Editing a minibinder against a DUF1883 domain-containing protein

Target, a DUF1883 domain-containing protein from Morganellaceae (possibly a single domain of it): MPSVSHVLTREYLESETTLSITCSHQTNVLVMDDENYAAFKNDEPYDWIGGFSSVFPVRITVSTPGYWNIVFSLPDTLSSSEFDYVINKR

Starting minibinder, 85 residues: MRRDYEPEVDARSPRLQELMLRVVRRVASAEDERSFSRKLQELLAEAMRENGIRQVVVHMRGRGGLRIRIYVEDPDDEEARRRRR

In silico complex, binder last:
């Protein structure tokens, strides 16, 4: 069974960081820690914060410092080399 | 199915709040916790398209139960916030 096609970037974020995310294509953006990213890959239940938008930027705030995984879902017809994003941290 | 279930919706209109609570109830009726995230994404996209909702932020806790918080950014709300600033 094919896994969900996605682009991943892993970022260290300070406490109370707001991510302002803009994408070249409409996509769902999920933010999760390492434990939950492993669960996501293993088709297990997981916790996440998600931005669902037909307009950009989408803003997501994390309250806990540490490394966070930012996951962009891609449709099967779009290769990762064709997808671009910009993340501004505040 | 019995589980910890604490939906919370932050929307400015009762209509949008009721709509999102219905989405959460449909997700919560799923038989398999592994499908909660996928089902939420599918049902939310459908509701957003059908109702002209352009942006939603979700905090999902799908481990050990189902706790979902949904924040709807209605176009009217975005305009109101801009005017206040």
């Amino acid at each position: 069974m094919p896994s969900v096609s996605h682009v991943l970037t892993r970022e260290y974020l300070e406490s109370e960081t707001t991510l302002s995310i803009t994408c070249s294509h409409q996509t769902n953006v999920l933010v999760m820690d390492d434990e939950n990213y492993a669960a996501f890959k293993n088709d297990e239940p997981y916790d996440w914060i998600g931005g669902f938008s037909s307009v950009f930027p989408v803003r997501i705030t994390v309250s806990t410092p540490g490394y966070w995984n930012i996951v962009f879902s891609l449709p099967d017809t779009l290769s990762s080399s064709e997808f671009d994003y910009v993340i501004n941290k505040r | 199915m019995r589980r910890d279930y604490e939906p919370e919706v932050d929307a400015r209109s009762p209509r949008l709040q009721e709509l999102m609570l219905r989405v959460v109830r449909r997700v919560a009726s799923a038989e398999d916790e592994r499908s909660f995230s996928r089902k939420l994404q599918e049902l939310l996209a459908e509701a957003m398209r059908e109702n002209g909702i352009r942006q939603v932020v979700v905090h999902m806790r799908g481990r050990g139960g189902l706790r979902i918080r949904i924040y709807v950014e209605d176009p009217d709300d975005e305009e109101a916030r801009r005017r206040r600033r």

All structures and binding changes described here came from computational predictions for each design, and none was measured.

The site centred on a target strand. Strand 2 of the binder ran alongside it, with binder Val56, Val58 and Met60 forming backbone hydrogen bonds to target Phe52, Gly50 and Trp48, respectively. Helix 2 covered the target's aromatic side chains: binder Ser37 and Leu40 met Trp48, while binder Gln41, Leu44 and Met48 met Phe52. At one end, binder Arg63 formed a salt bridge with target Glu35. Each design was compared with the parent sequence, meaning the best sequence at that point.

1. Within the binder, the p.His59Val edit left predicted affinity for the target about the same. At this strand 2 position, valine rested against target Ile49 as histidine had, suggesting that the contact did not require an imidazole ring. Binder Arg34 lost its contact with target Asp43, and binder Gln41 its hydrogen bond to target Asn28, at no evident cost. The parent sequence was kept.

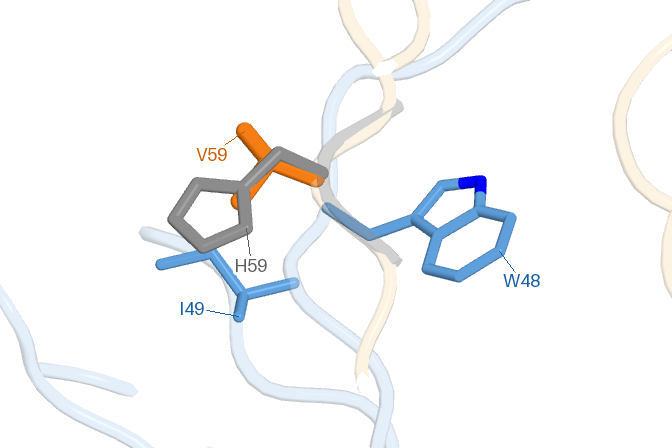
The p.His59Val edit beside target Trp48 and Ile49, with the old side chain in gray, the new one in orange and target residues in blue. In every panel, a dashed line is a polar contact in that particular model; some don't hold up in repeat predictions, and the text doesn't count them.

2. The predicted outcome of p.Val58Met/p.Met60Ala was a greatly destabilized complex. Both strand 2 positions kept their backbone hydrogen bonds and their contact with target Trp48, but binder residue 58 no longer met target Phe52. A flexible methionine may have fitted less well than valine, and alanine offered less nonpolar surface. Their effects could not be separated, and neither edit was retained.

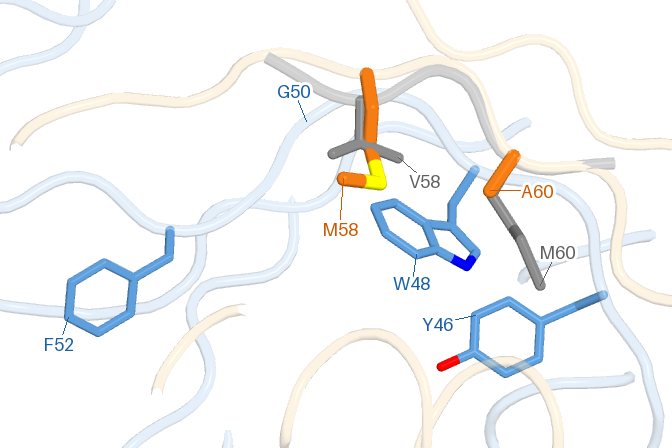
The p.Val58Met/p.Met60Ala edits with target Tyr46, Trp48, Gly50 and Phe52.

3. With p.Arg34Val swapped in, the design ended up a weaker binder in the prediction. In helix 2, arginine had lain against target Asp43, whereas valine touched target Glu44 and Pro45. The hydrogen bond from binder Gln41 to target Asn28 also disappeared. Design 1 had tolerated both losses, so they did not readily explain the result. The edit was dropped.

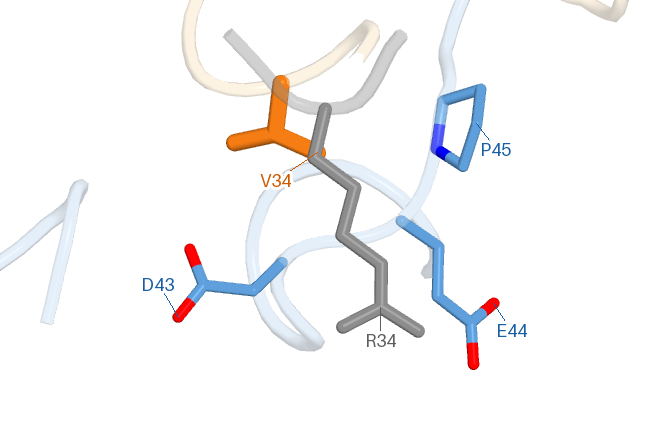
The p.Arg34Val edit near target Asp43, Glu44 and Pro45.

4. Within the binder, p.Leu40Glu/p.Gln41Phe sharply decreased predicted affinity. In the parent sequence, these helix 2 residues covered target Trp48 and Phe52, respectively. The new design could not be placed reliably on the target, leaving its contacts unknown. Burying a carboxylate against tryptophan could have been costly, as could crowding from the added phenyl ring. Neither edit was carried forward.

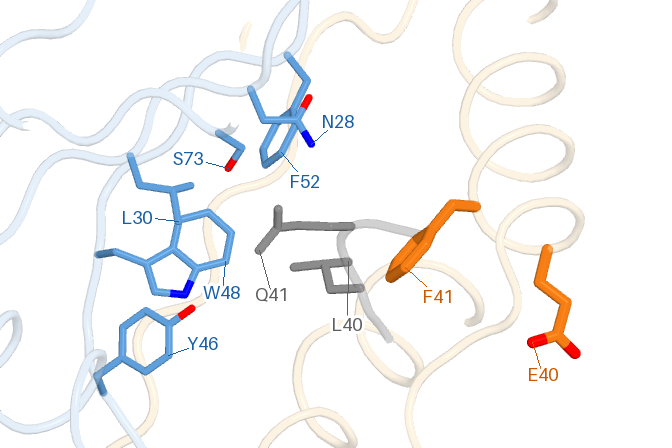
The p.Leu40Glu/p.Gln41Phe design laid onto the pose of the parent sequence, with target Asn28, Leu30, Tyr46, Trp48, Phe52 and Ser73.

5. The computed outcome of p.Arg54Asp/p.Met60Ala was a less stable complex. In the loop before strand 2, binder Asp54 preserved contacts with target Ser54 and Val55 but lacked the earlier backbone hydrogen bond to target Ser53. Binder Ala60 still paired with target Trp48. The altered loop, the smaller strand side chain or both may have been responsible, and the parent sequence stood.

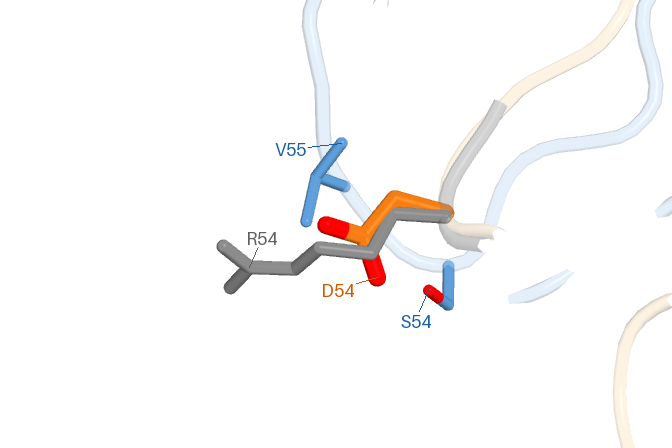
The p.Arg54Asp edit beside target Ser54 and Val55.

6. With p.Arg63Phe swapped in, the design was predicted to bind much like the parent sequence. In the loop after strand 2, phenylalanine gave up the salt bridge to target Glu35 and the hydrogen bond to target Asn36. It kept a backbone hydrogen bond to target Asp47 and settled against target Pro45, a nonpolar contact that may have offset the losses. The edit was not adopted.

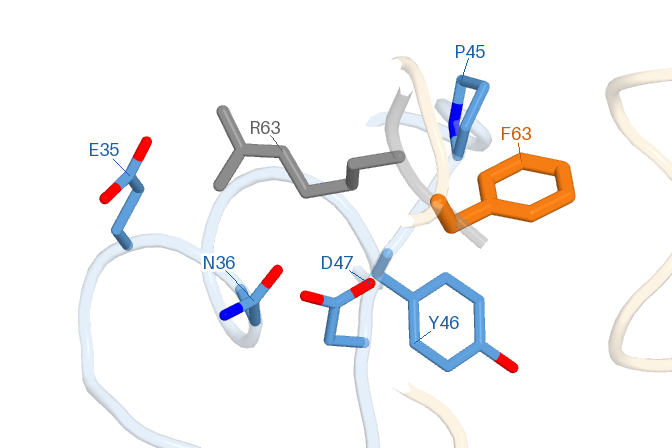
The p.Arg63Phe edit with target Glu35, Asn36, Pro45, Tyr46 and Asp47.

7. Within the binder, p.Val56Trp greatly decreased modelled affinity. This strand 2 residue kept its backbone pairing with target Phe52 and now packed against it as well. Elsewhere, binder Gln41 exchanged its hydrogen bond to target Asn28 for one to target Tyr46, and binder Arg61 lost contact with target Asp47. The bulky indole may have disturbed the surrounding fit despite adding a contact, and valine stayed.

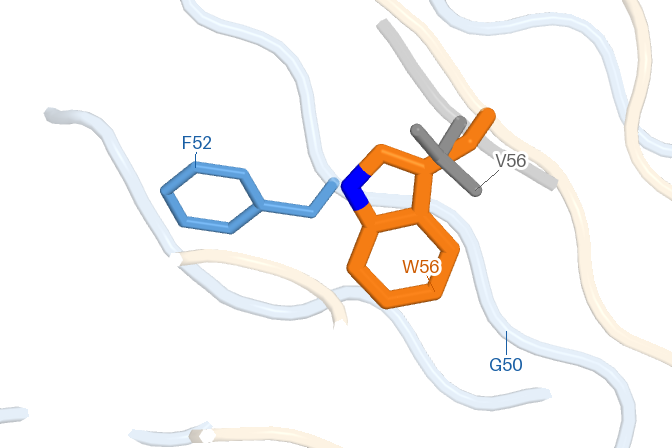
The p.Val56Trp edit beside target Gly50 and Phe52.

8. The predicted outcome of p.Val57Leu/p.Met60Tyr was a more stable complex. On strand 2, binder Leu57 only grazed the target, as valine had, while Tyr60 preserved methionine's backbone pairing and packing with target Trp48. Binder Gln41 gained packing against that tryptophan as binder Ser37 lost it. Tyrosine plausibly suited this aromatic surface, but neither edit could be credited alone. Both were carried forward in the new parent sequence.

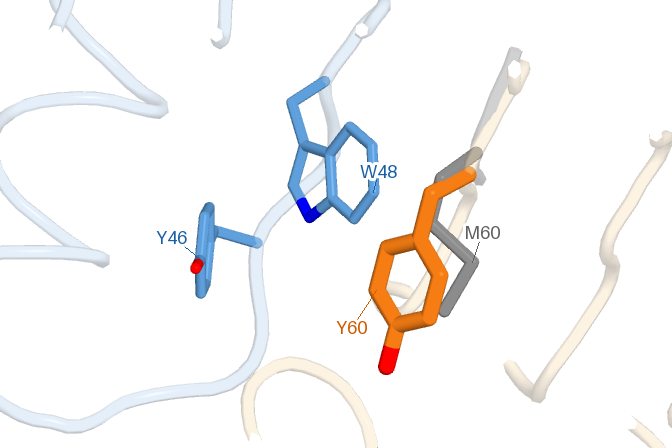
The p.Met60Tyr edit beside target Tyr46 and Trp48.

9. With p.Tyr60Asn swapped in, the design became a far weaker predicted binder. Asparagine still paired with and touched target Trp48, but binder Ser37 and Gly62 lost hydrogen bonds to target Tyr46, and binder Arg61 lost contact with target Asp47. A small polar side chain apparently supported this region less well than the aromatic ring. Tyrosine was retained.

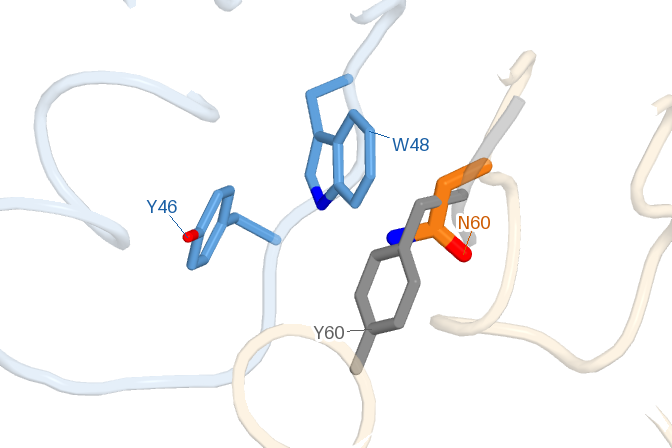
The p.Tyr60Asn edit with target Tyr46 and Trp48.

10. Within the binder, p.Tyr60Ala sharply lowered computed affinity. The backbone hydrogen bond and contact with target Trp48 again survived, but binder Ser37 lost its hydrogen bond to target Tyr46, and binder Arg63 its hydrogen bond to target Asn36. Together with design 9, this suggested that position 60 needed a large side chain with ample nonpolar surface in addition to strand pairing. The edit was discarded.

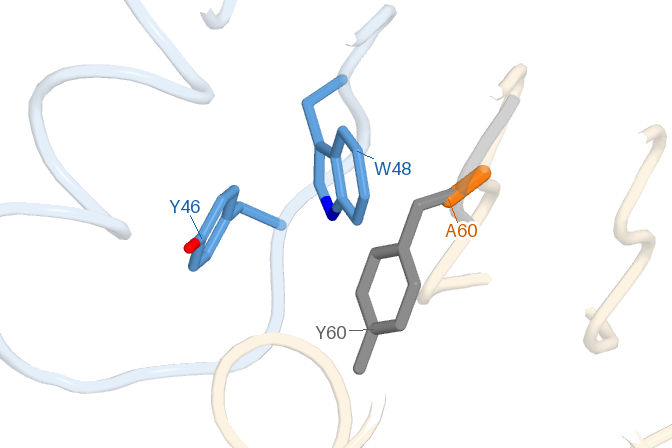
The p.Tyr60Ala edit with target Tyr46 and Trp48.

11. The modelled outcome of p.Ser37Ala/p.Val58Phe was a severely destabilized complex, with no dependable binding arrangement. Alanine removed the helix 2 hydroxyl at a position that had hydrogen-bonded to target Tyr46 and Trp48. Phenylalanine may have been too large for the space that binder Val58 occupied beside target Trp48 and Phe52. Either edit could have caused the decline, and neither was kept.

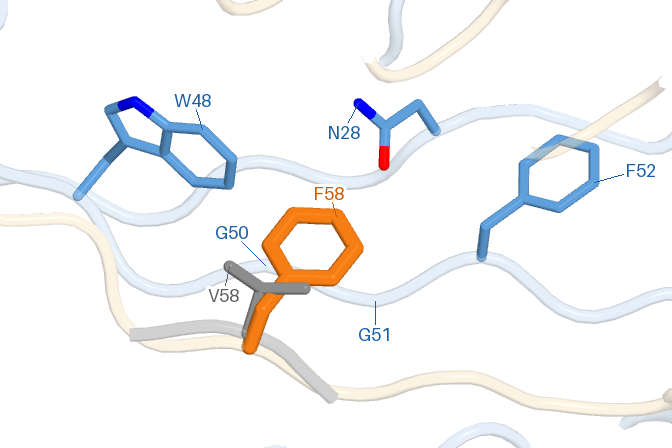
The p.Val58Phe edit with target Asn28, Trp48, Gly50, Gly51 and Phe52.

12. With p.Arg63Tyr swapped in, the design was expected to bind more weakly. Tyrosine merely brushed target Pro45 and Asp47, forfeiting the loop's salt bridge to target Glu35 and its hydrogen bonds to target Asn36 and Asp47. Unlike phenylalanine in design 6, it found no firm replacement contact, which may explain the difference, although the parent sequences also differed. Arginine remained.

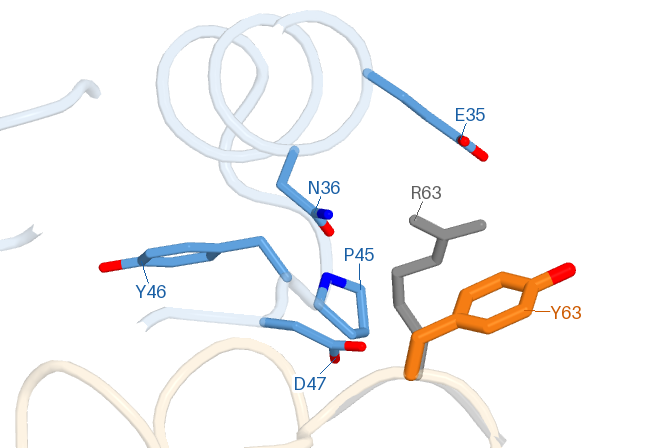
The p.Arg63Tyr edit with target Glu35, Asn36, Pro45, Tyr46 and Asp47.

13. Within the binder, p.Leu44Val/p.Arg63Phe greatly reduced predicted affinity. Binder Val44 still reached target Phe52 from helix 2. Binder Phe63 met target Pro45 but retained none of arginine's polar contacts, and binder Gly62 lost its backbone pairing with target Tyr46. Valine is shorter than leucine and less suited to helices, so it may have contributed, but Phe63 had been tolerated only in an earlier parent sequence. Both edits were dropped.

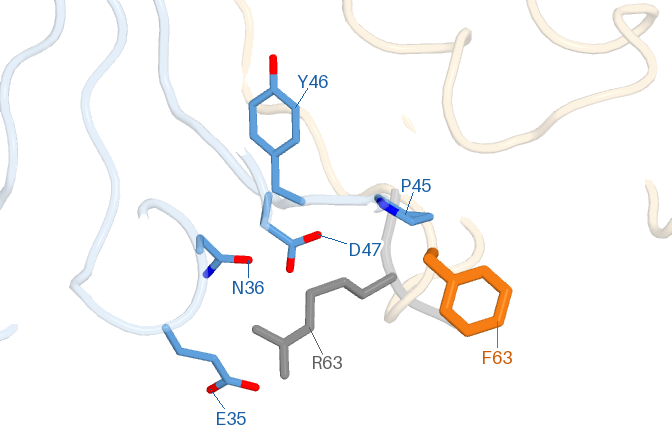
The p.Arg63Phe edit near target Glu35, Asn36, Pro45, Tyr46 and Asp47.

14. The predicted outcome of p.Arg34Asn was a complex of about the same stability. In this parent sequence, the helix 2 arginine only skimmed target Asp43, and asparagine was similarly peripheral. Binder Arg38 gained a salt bridge to target Asp43, perhaps compensating for the removed charge. Arginine thus seemed dispensable at position 34, though the parent sequence was left unchanged.

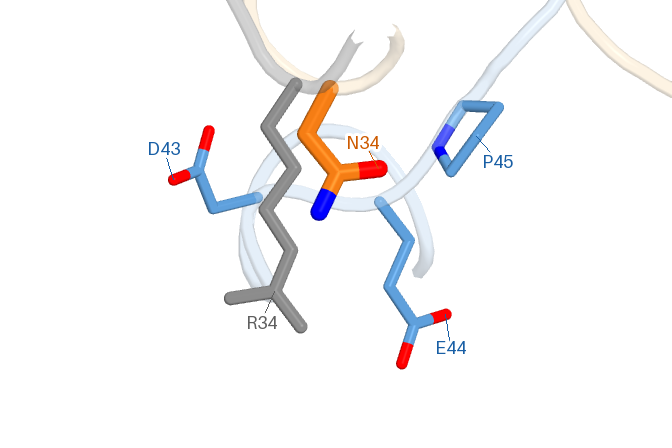
The p.Arg34Asn edit near target Asp43, Glu44 and Pro45.

15. With p.Leu57Phe swapped in, the design ended up a stronger predicted binder. Leucine had made only glancing contacts from strand 2, whereas phenylalanine lay against target Gly51, Val58 and Arg59. Glycine leaves the backbone accessible, and valine and the arginine stem offer nonpolar surface, so a broad, flat ring probably covered this patch better. No other contacts changed, and this design became the parent sequence.

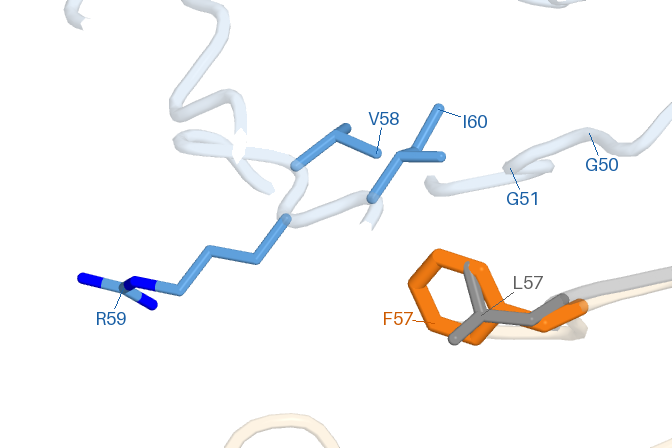
The p.Leu57Phe edit with target Gly50, Gly51, Val58, Arg59 and Ile60.

16. Within the binder, p.Asp32Thr/p.Leu66Gly decreased computed affinity. Neither loop position had held a steady target contact, and afterwards only Thr32 grazed target Asp43. Binder Glu33 and Arg34 gained contacts, but binder Ser37 lost its hydrogen bond to target Trp48, and binder Gln41 its contact with target Leu30. The edits may have acted indirectly, by shifting helix 2 or loosening the fold. Neither was retained.

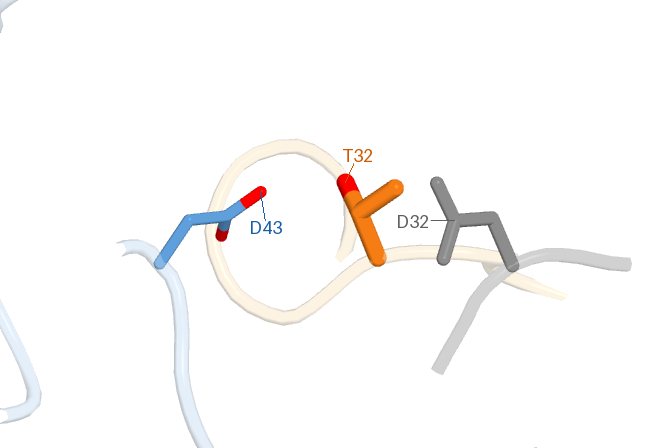
The p.Asp32Thr edit near target Asp43.

17. The predicted outcome of p.Glu33Leu/p.Arg85Gln was a destabilized complex. Binder Leu33, in helix 2, reached target Pro45, where glutamate had made no steady contact. The binder's terminal residue 85 had no lasting target contact before or after. Binder Tyr60 lost its packing against target Tyr46, which may have outweighed the gain, although the responsible edit was unclear. The parent sequence stood.

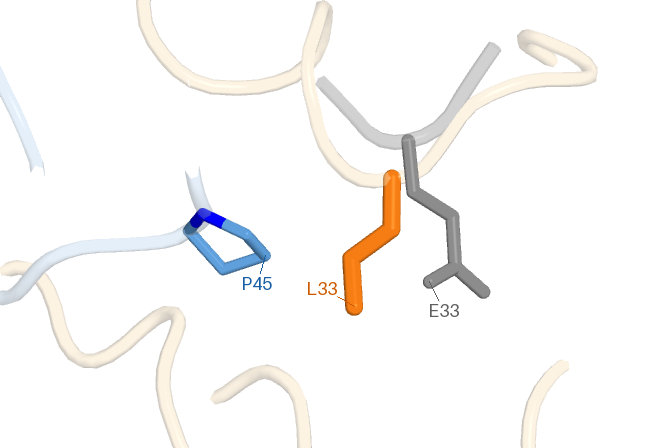
The p.Glu33Leu edit beside target Pro45.

18. With p.Val58Thr swapped in, the design became a much weaker binder in the prediction. Threonine kept strand 2 paired with target Gly50 and still touched target Trp48, but it lost target Phe52. Because threonine is close to valine in shape, the likely cause was the hydroxyl that replaced a methyl group beside these aromatic rings. Valine was kept.

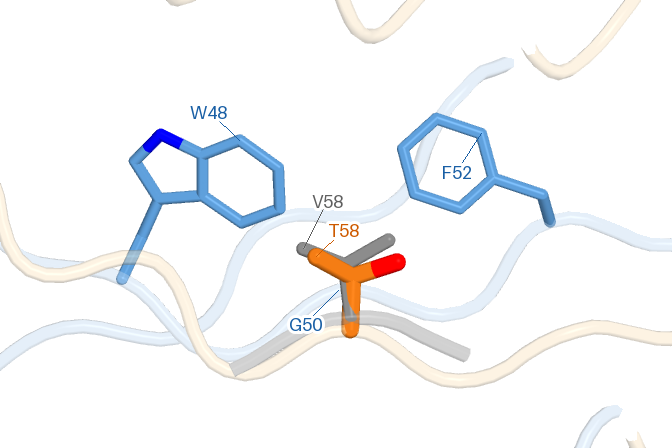
The p.Val58Thr edit with target Trp48, Gly50 and Phe52.

The best sequence overall was design 15, which differed from the start by p.Val57Phe/p.Met60Tyr. Its predicted binding was far better than that of the starting minibinder, and its interface was modelled with confidence.

Final sequence: MRRDYEPEVDARSPRLQELMLRVVRRVASAEDERSFSRKLQELLAEAMRENGIRQVFVHYRGRGGLRIRIYVEDPDDEEARRRRR

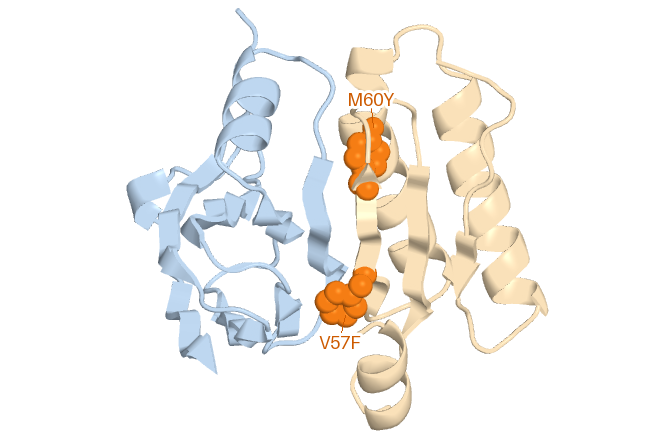
The whole final complex, with the target in pale blue, the binder in pale orange and the side chains that differ from the start as orange spheres.

The predictions favored a binder that paired its backbone with the target from Tyr46 to Ser54 and fitted side chains closely around target Tyr46, Trp48 and Phe52. On binder strand 2, they favored phenylalanine at 57 over target Gly51, Val58 and Arg59, a compact nonpolar valine at 58, and a large residue such as tyrosine at 60. Valine was preferred to tryptophan at 56, while 59 accepted histidine or valine. In the binder's helix 2, the best design kept Ser37 for hydrogen bonding and Leu40, Gln41, Leu44 and Met48 for packing, although none was edited alone. Binder Arg63 complemented target Glu35, and neither aromatic replacement improved on it.

The predictions disfavored small side chains at binder position 60, polarity at 58 and great bulk at 56. Paired edits also cautioned, less conclusively, against enlarging residue 58, placing a charge at 40 or shortening 44. Added contacts at the rim did not by themselves improve predicted binding, and the favored edits preserved the fit around the target's aromatic residues.